# Tuning a minibinder against RecX

The target is the regulatory protein RecX from Cannabaceae, possibly just one domain of it. The binder is a 73-residue minibinder.

Target sequence: MENLINIKESSHGLSKLSMDRLFVQASKQWLRSRDAPKETRKTRIIRWLHYRGFSWDVISSIVKRLESSDPT

Starting binder: MSQKQRILRRGKRLRRLLRPYMTERIFNDFKKVIDLVENAPEGDDSSLSSHAIQIDFLTEYAERAKARKLAAQ

Here is the predicted structure of the unmutated complex.
């Protein structure tokens, strides 16, 4: 009988589901700044995610995804 | 000099100059962001822009620590 151990993968980043949920939340914040210059929008999102404690790998992924979904 | 090389030169200089005022976490984040700039795909200006913003935040934290230390002398 095998022992099933839930190994939390916290050191490498977030699961796909957690990333999708974070992206949804970040998208709402991104839309609030839609009238600002792109650099200002990115600074606000990076600051917001940084204060929530996310690593730069996670933050940079989210920002890249936001920019891909918004061609401006 | 390319924007990538400008960001790298600035980031490496700031990391070196501000090292005494960095926590281990800030120093590790500096190393990570510089590594990401070094490995950025050619022509990926949006990623470079985001990395430069992160370097600015890390620099601000280290500069605040420097100012506090100098004020305490």
């Amino acid at each position: 009988m095998e022992n099933l151990i839930n190994i939390k993968e916290s050191s490498h980043g977030l699961s796909k589901l957690s990333m999708d949920r974070l992206f949804v939340q970040a998208s709402k914040q991104w839309l609030r700044s839609r009238d600002a210059p792109k650099e200002t929008r990115k600074t606000r999102i990076i600051r917001w995610l940084h204060y929530r404690g996310f690593s730069w790998d996670v933050i940079s992924s989210i920002v890249k995804r936001l920019e891909s979904s918004d061609p401006t | 000099m390319s924007q990538k090389q400008r960001i790298l030169r600035r980031g490496k200089r700031l990391r070196r100059l501000l090292r005494p005022y960095m926590t281990e976490r800030i120093f590790n984040d500096f190393k990570k962001v510089i590594d990401l700039v070094e490995n950025a795909p050619e022509g990926d200006d949006s990623s470079l822009s985001s990395h430069a913003i992160q370097i600015d935040f890390l620099t601000e934290y280290a500069e605040r620590a420097k100012a506090r230390k100098l004020a305490a002398q």

The site is mostly helical, with the target's I46 and W56 among charged residues such as K42, R47, D57 and K64. The binder meets it with its second and third helices. Every structure and outcome here is computed, with each mutation's effect inferred from a predicted interface rather than measured.

## Design 1: K32R/I53L

K32R/I53L is predicted to bind much more weakly than the starting binder. Originally, K32 on helix 2 forms a salt bridge with the target's D57, and I53 on helix 3 rests against the target's I46. Both swaps keep the chemistry and alter the shape, yet the variant has no reliable placement, leaving the cause unclear.

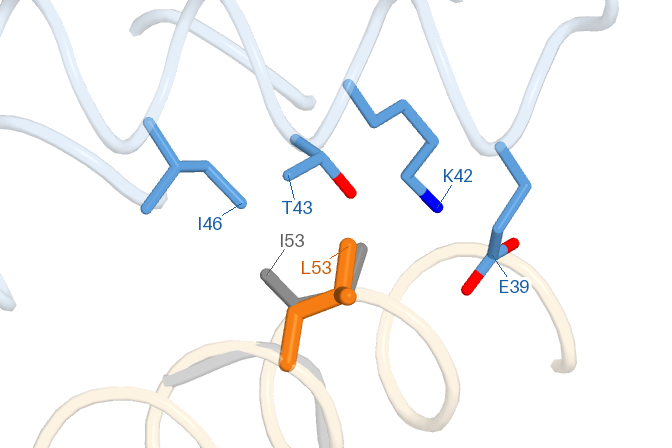
I53L near target E39, K42, T43 and I46, overlaid on the earlier pose, with the old side chain gray, the new one orange and target residues blue. In every panel, a dashed line is a polar contact in that particular model; a bond that most other predictions lack is treated as absent in the text.

## Design 2: F30M/F57I

F30M/F57I is predicted to bind much more tightly than the start. Position 30, on helix 2, makes no lasting target contact either way. On helix 3, I57 lies against the target's I46 and R47, as phenylalanine did.

Elsewhere, binder S49 loses its hydrogen bond to target E39, while binder R25 now meets the target's H50 and G53 and hydrogen-bonds to the H50 backbone. Smaller side chains may let the helices settle differently, though neither mutation can be credited alone. This becomes the best design so far.

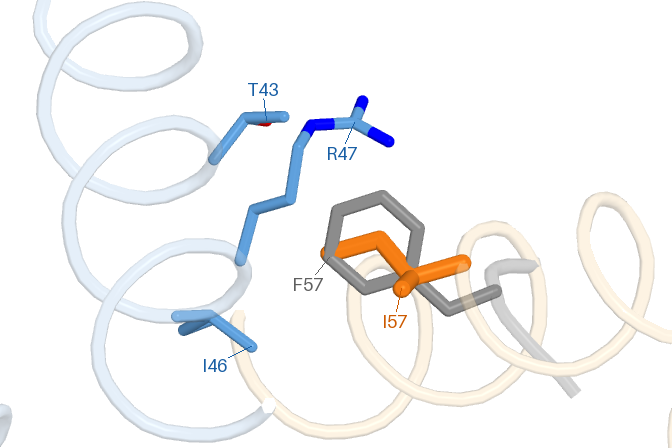
F57I beside target T43, I46 and R47.

## Design 3: E60I/Y61F

With E60I/Y61F, binding is predicted to be far weaker than for design 2. In that design, helix 3 offers E60 as a salt-bridge partner for target R47 and lays Y61 against target H50. The variant has no trustworthy pose. Losing the charge, the tyrosine hydroxyl or both could be responsible.

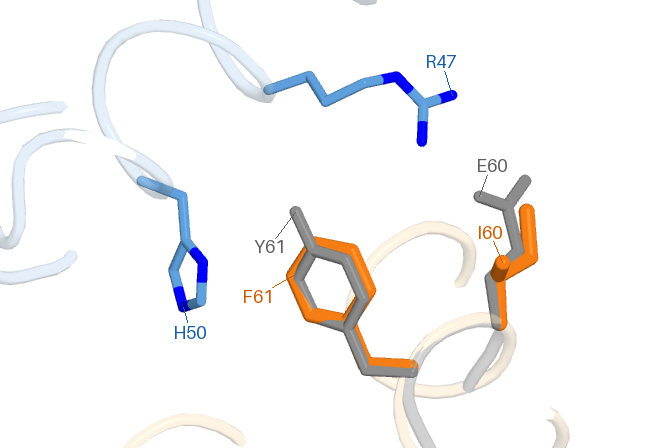
E60I/Y61F near target R47 and H50, overlaid on the earlier pose.

## Design 4: D29T/L58K

D29T/L58K is also predicted to bind much more weakly. Beforehand, D29 on helix 2 hydrogen-bonds to the target's H50, and L58 on helix 3 leans on it. Afterward, the binder sits differently, with both new residues hydrogen-bonding to the backbone of target R52. These contacts appear to be a poor substitute for the old arrangement.

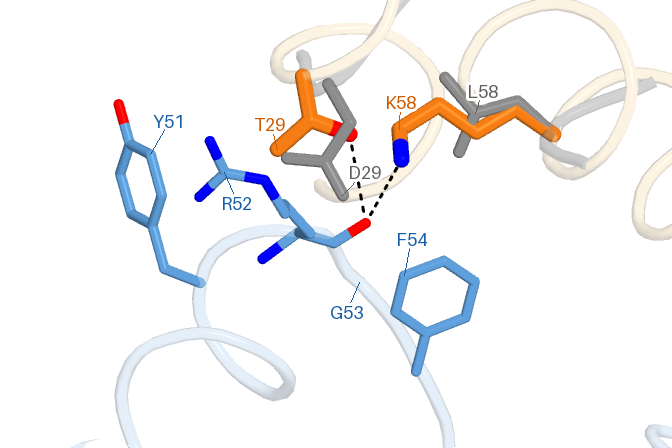
D29T/L58K near target Y51, R52, G53 and F54, with the old binder overlaid on the new pose.

## Design 5: D44E

D44E weakens predicted binding. The binder's loop residue D44 forms a salt bridge with target K64, whereas glutamate finds no stable partner. Binder L58 also slips off target H50. The charge is unchanged, so the extra length probably misplaces it.

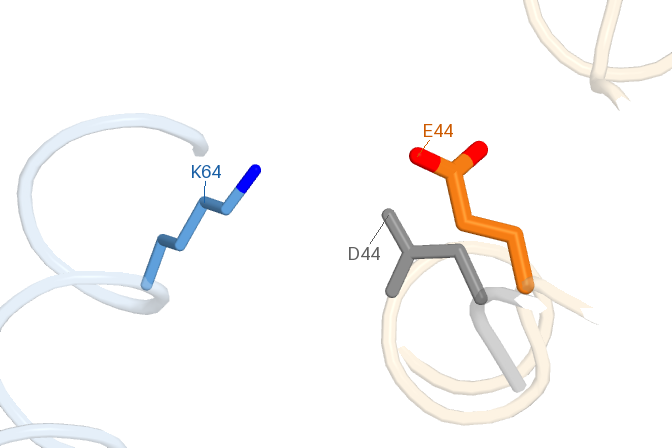
D44E and target K64.

## Design 6: R25T/Q54K

R25T/Q54K is expected to bind far more weakly. R25 on helix 2 had engaged the target's H50 and G53, and Q54 on helix 3 had rested on the target's W56. Neither replacement keeps a persistent contact. The binder shifts, and its L36, D44 and S46 lose their holds on target W56, K64 and K42, respectively. Threonine may lack reach, and lysine may dislike this partly nonpolar patch.

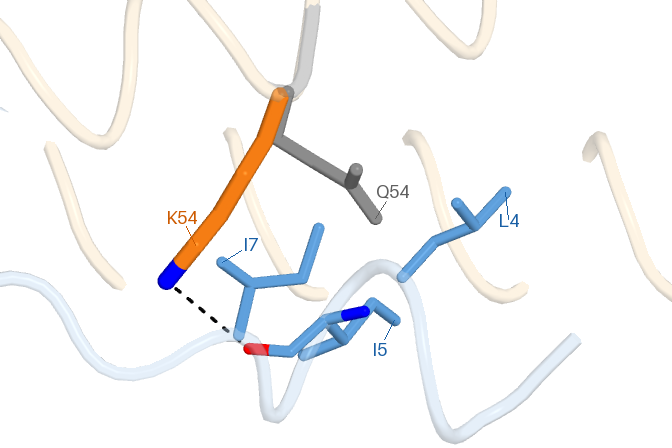
Q54K near target L4, I5 and I7, with the old binder overlaid on the new pose.

## Design 7: L36F

Predicted binding drops sharply with L36F. Leucine on helix 2 touches the target's W56, but with phenylalanine the binder cannot be placed with confidence. The larger, rigid ring may crowd this spot.

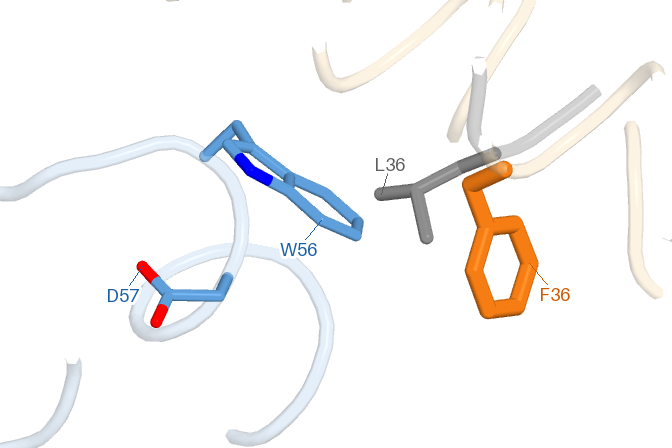
L36F beside target W56 and D57.

## Design 8: R25K/Q54L

R25K/Q54L is predicted to bind much more weakly than design 2. It replaces the binder's contacts with target H50, G53 and W56 at these positions, and no dependable pose emerges. Lysine keeps the charge of arginine but lacks its flat, hydrogen-bonding tip, while leucine drops glutamine's polar end. Either loss could matter.

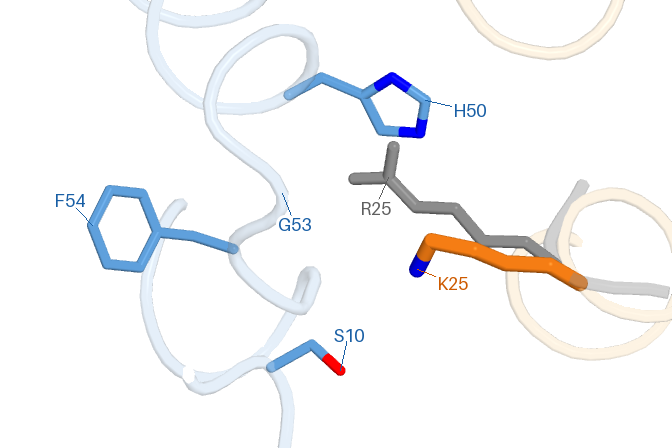
R25K near target S10, H50, G53 and F54, overlaid on the earlier pose.

## Design 9: Q54Y/E60D

Q54Y/E60D is predicted to bind more tightly than design 2. Where binder Q54 rested only on target W56, tyrosine spans the target's I46, H50 and W56. Binder D60 preserves the salt bridge to target R47, and binder L36 eases away from target W56. The broad aromatic ring is the likelier source of the gain, although the mutations come as a pair. Both carry forward in the new best design so far.

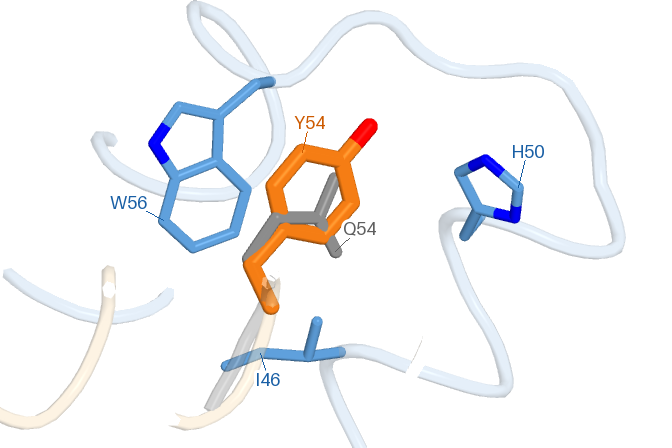
Q54Y among target I46, H50 and W56.

## Design 10: I26T/S50F

For I26T/S50F, the prediction is much weaker binding than design 9. I26 on helix 2 only grazed target H50, while S50 on helix 3 hydrogen-bonded to target K42 and sat against W56. The variant's pose is uncertain. Phenylalanine cannot make serine's side-chain hydrogen bond and may be too large, though I26T could contribute too.

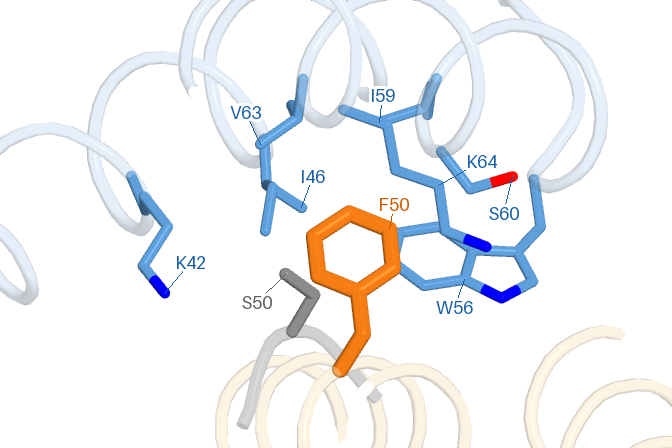
S50F near target K42, I46, W56, I59 and V63.

## Design 11: K69A

K69A leaves predicted binding essentially unchanged. Neither side chain at this position, late in helix 3, holds on to the target, which probably explains the indifference. Design 9 remains the best design so far.

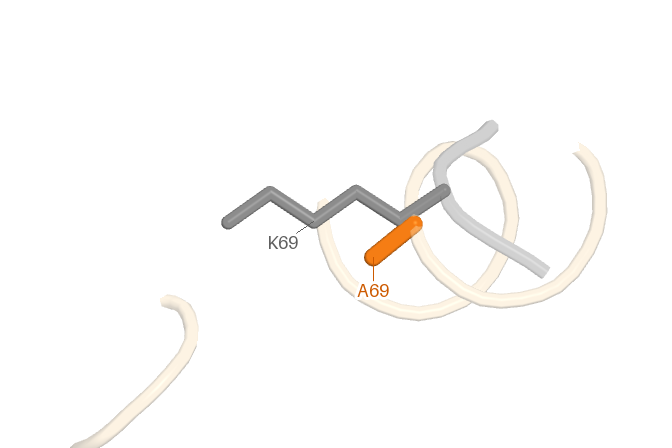
K69A, with no target residue close enough to be drawn.

## Design 12: S50I/R68E

S50I/R68E is predicted to bind more weakly. Binder position 68, on helix 3, has no regular target contact before or after. Position 50 trades the target's K42 and W56 for its Q25, W48, R52 and F54 as the binder adopts another pose. As with S50F, a larger nonpolar residue may not suit the original spot, though the charge reversal clouds that reading.

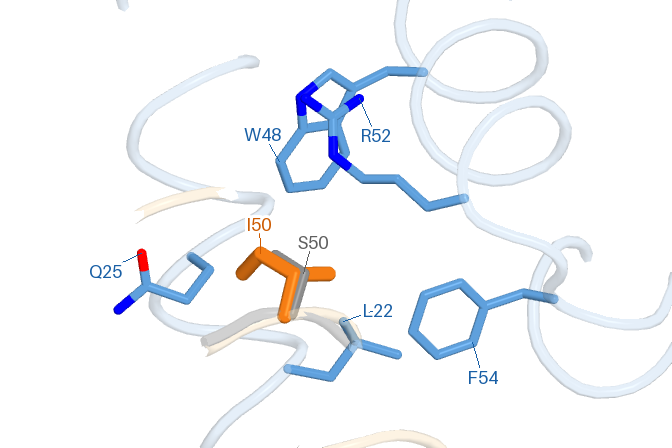
S50I near target L22, Q25, W48, R52 and F54, with the old binder overlaid on the new pose.

## Design 13: L36D

L36D is predicted to bind more tightly than design 9. By now the binder's leucine only brushes target W56, and the aspartate lands near target D57, a normally unfavorable pairing of like charges.

Elsewhere, binder Y54 gains a hydrogen bond to target H50 and reaches I59. Binder D29 and L58 let go of target H50, and binder S50 leaves target W56. The aspartate's own contacts do not explain the gain, but a smaller residue may let Y54 seat better. This is now the best design so far.

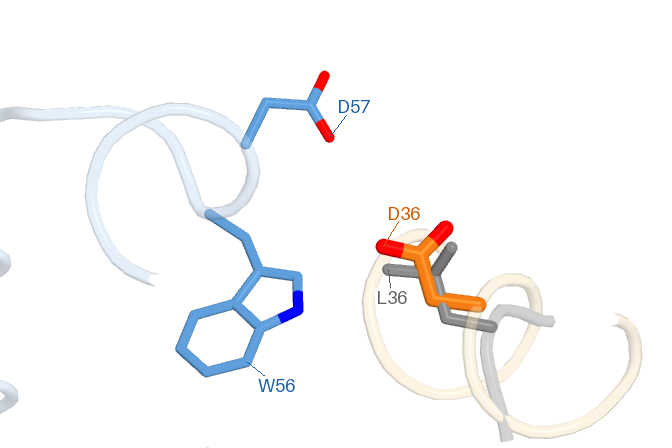
L36D beside target W56 and D57.

## Design 14: Y54K

Y54K is expected to bind more weakly than design 13. The binder's tyrosine covered target I46, H50, W56 and I59. Lysine keeps only W56 and adds a hydrogen bond to target S60. Binder V33 and H51 lose target W56, while binder D29 picks up both it and H50. This single mutation supports the idea that the patch prefers a broad ring to a slender, charged chain.

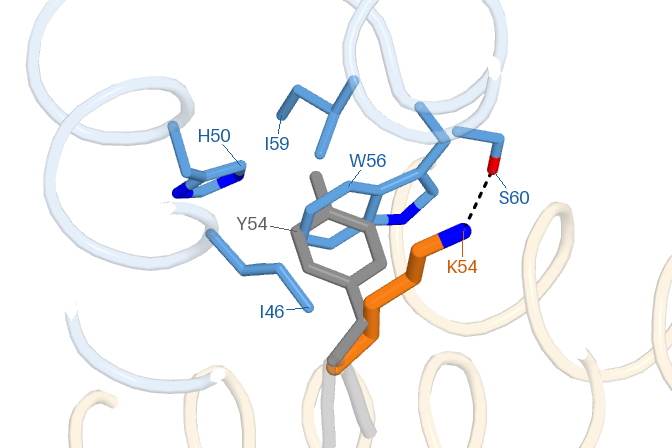
Y54K among target I46, H50, W56, I59 and S60.

## Design 15: S47A

With S47A, predicted binding stays about the same. The serine on helix 3 only skims target K64, and alanine makes no lasting contact. Binder R25 loses a hydrogen bond to target H50, apparently at little cost. The mutation is not kept.

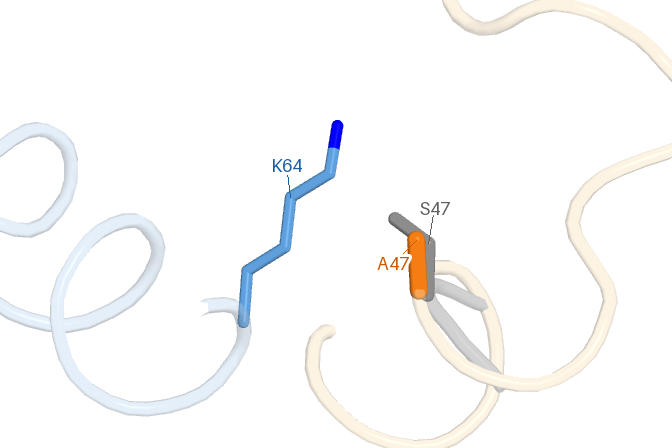
S47A and target K64.

## Design 16: K32V/I57V

K32V/I57V is predicted to bind about as tightly as design 13. Binder position 32 exchanges its salt bridge with target D57 for contact with W56, and the shorter V57 keeps target R47 but loses I46. Binder D29 and L58 regain target H50, binder Y54 loses its hydrogen bond there, and binder D36 no longer sits close to target D57. The gains and losses may cancel, and design 13 stays.

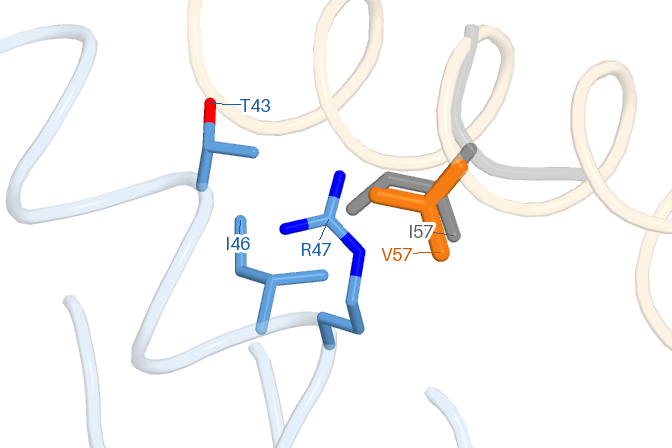
I57V beside target T43, I46 and R47.

## Design 17: R25Q/L58V

Weaker binding is predicted for R25Q/L58V. Binder R25 lay against target H50 and G53 and hydrogen-bonded to H50, whereas glutamine only bonds to the G53 backbone. Binder position 58 hardly meets H50 either way. Binder D29 gains target S55 and W56, but binder S46 and H51 lose hydrogen bonds to target E67 and W56. Losing arginine is the likelier cause, though it is never replaced alone.

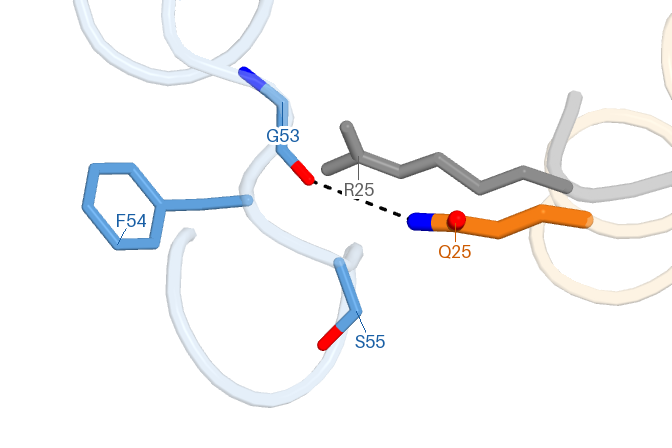
R25Q near target G53, F54 and S55, with the old binder overlaid on the new pose.

## What RecX wants from a binder

The best overall is design 13, carrying F30M/L36D/Q54Y/F57I/E60D. It has a confidently modelled interface and is predicted to bind much more tightly than the start.

Final binder: MSQKQRILRRGKRLRRLLRPYMTERIFNDMKKVIDDVENAPEGDDSSLSSHAIYIDILTDYAERAKARKLAAQ

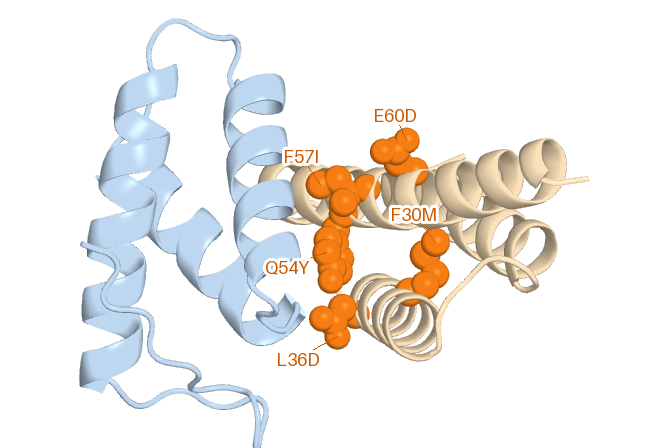
The final complex, with the target pale blue, the binder pale orange and side chains that differ from the start as orange spheres.

The predictions favor a binder that covers the target's I46, H50, W56 and I59, with tyrosine at binder position 54 spanning them all. Around it, nonpolar I53 and I57 meet target I46, V33 and H51 meet target W56, and Y61 meets target H50. Paired mutations also point to arginine at 25, reaching target H50 and G53, and a small, polar serine at 50, bonding to target K42.

Aspartate is favored over leucine at binder position 36 and over glutamate at 44. Positions 47 and 69 tolerate alanine, and the salt bridge from binder K32 can be traded away, at least alongside I57V. The predictions argue against phenylalanine at 36, lysine at 54 and, less certainly, larger nonpolar residues at 50 or any of the tested replacements for R25.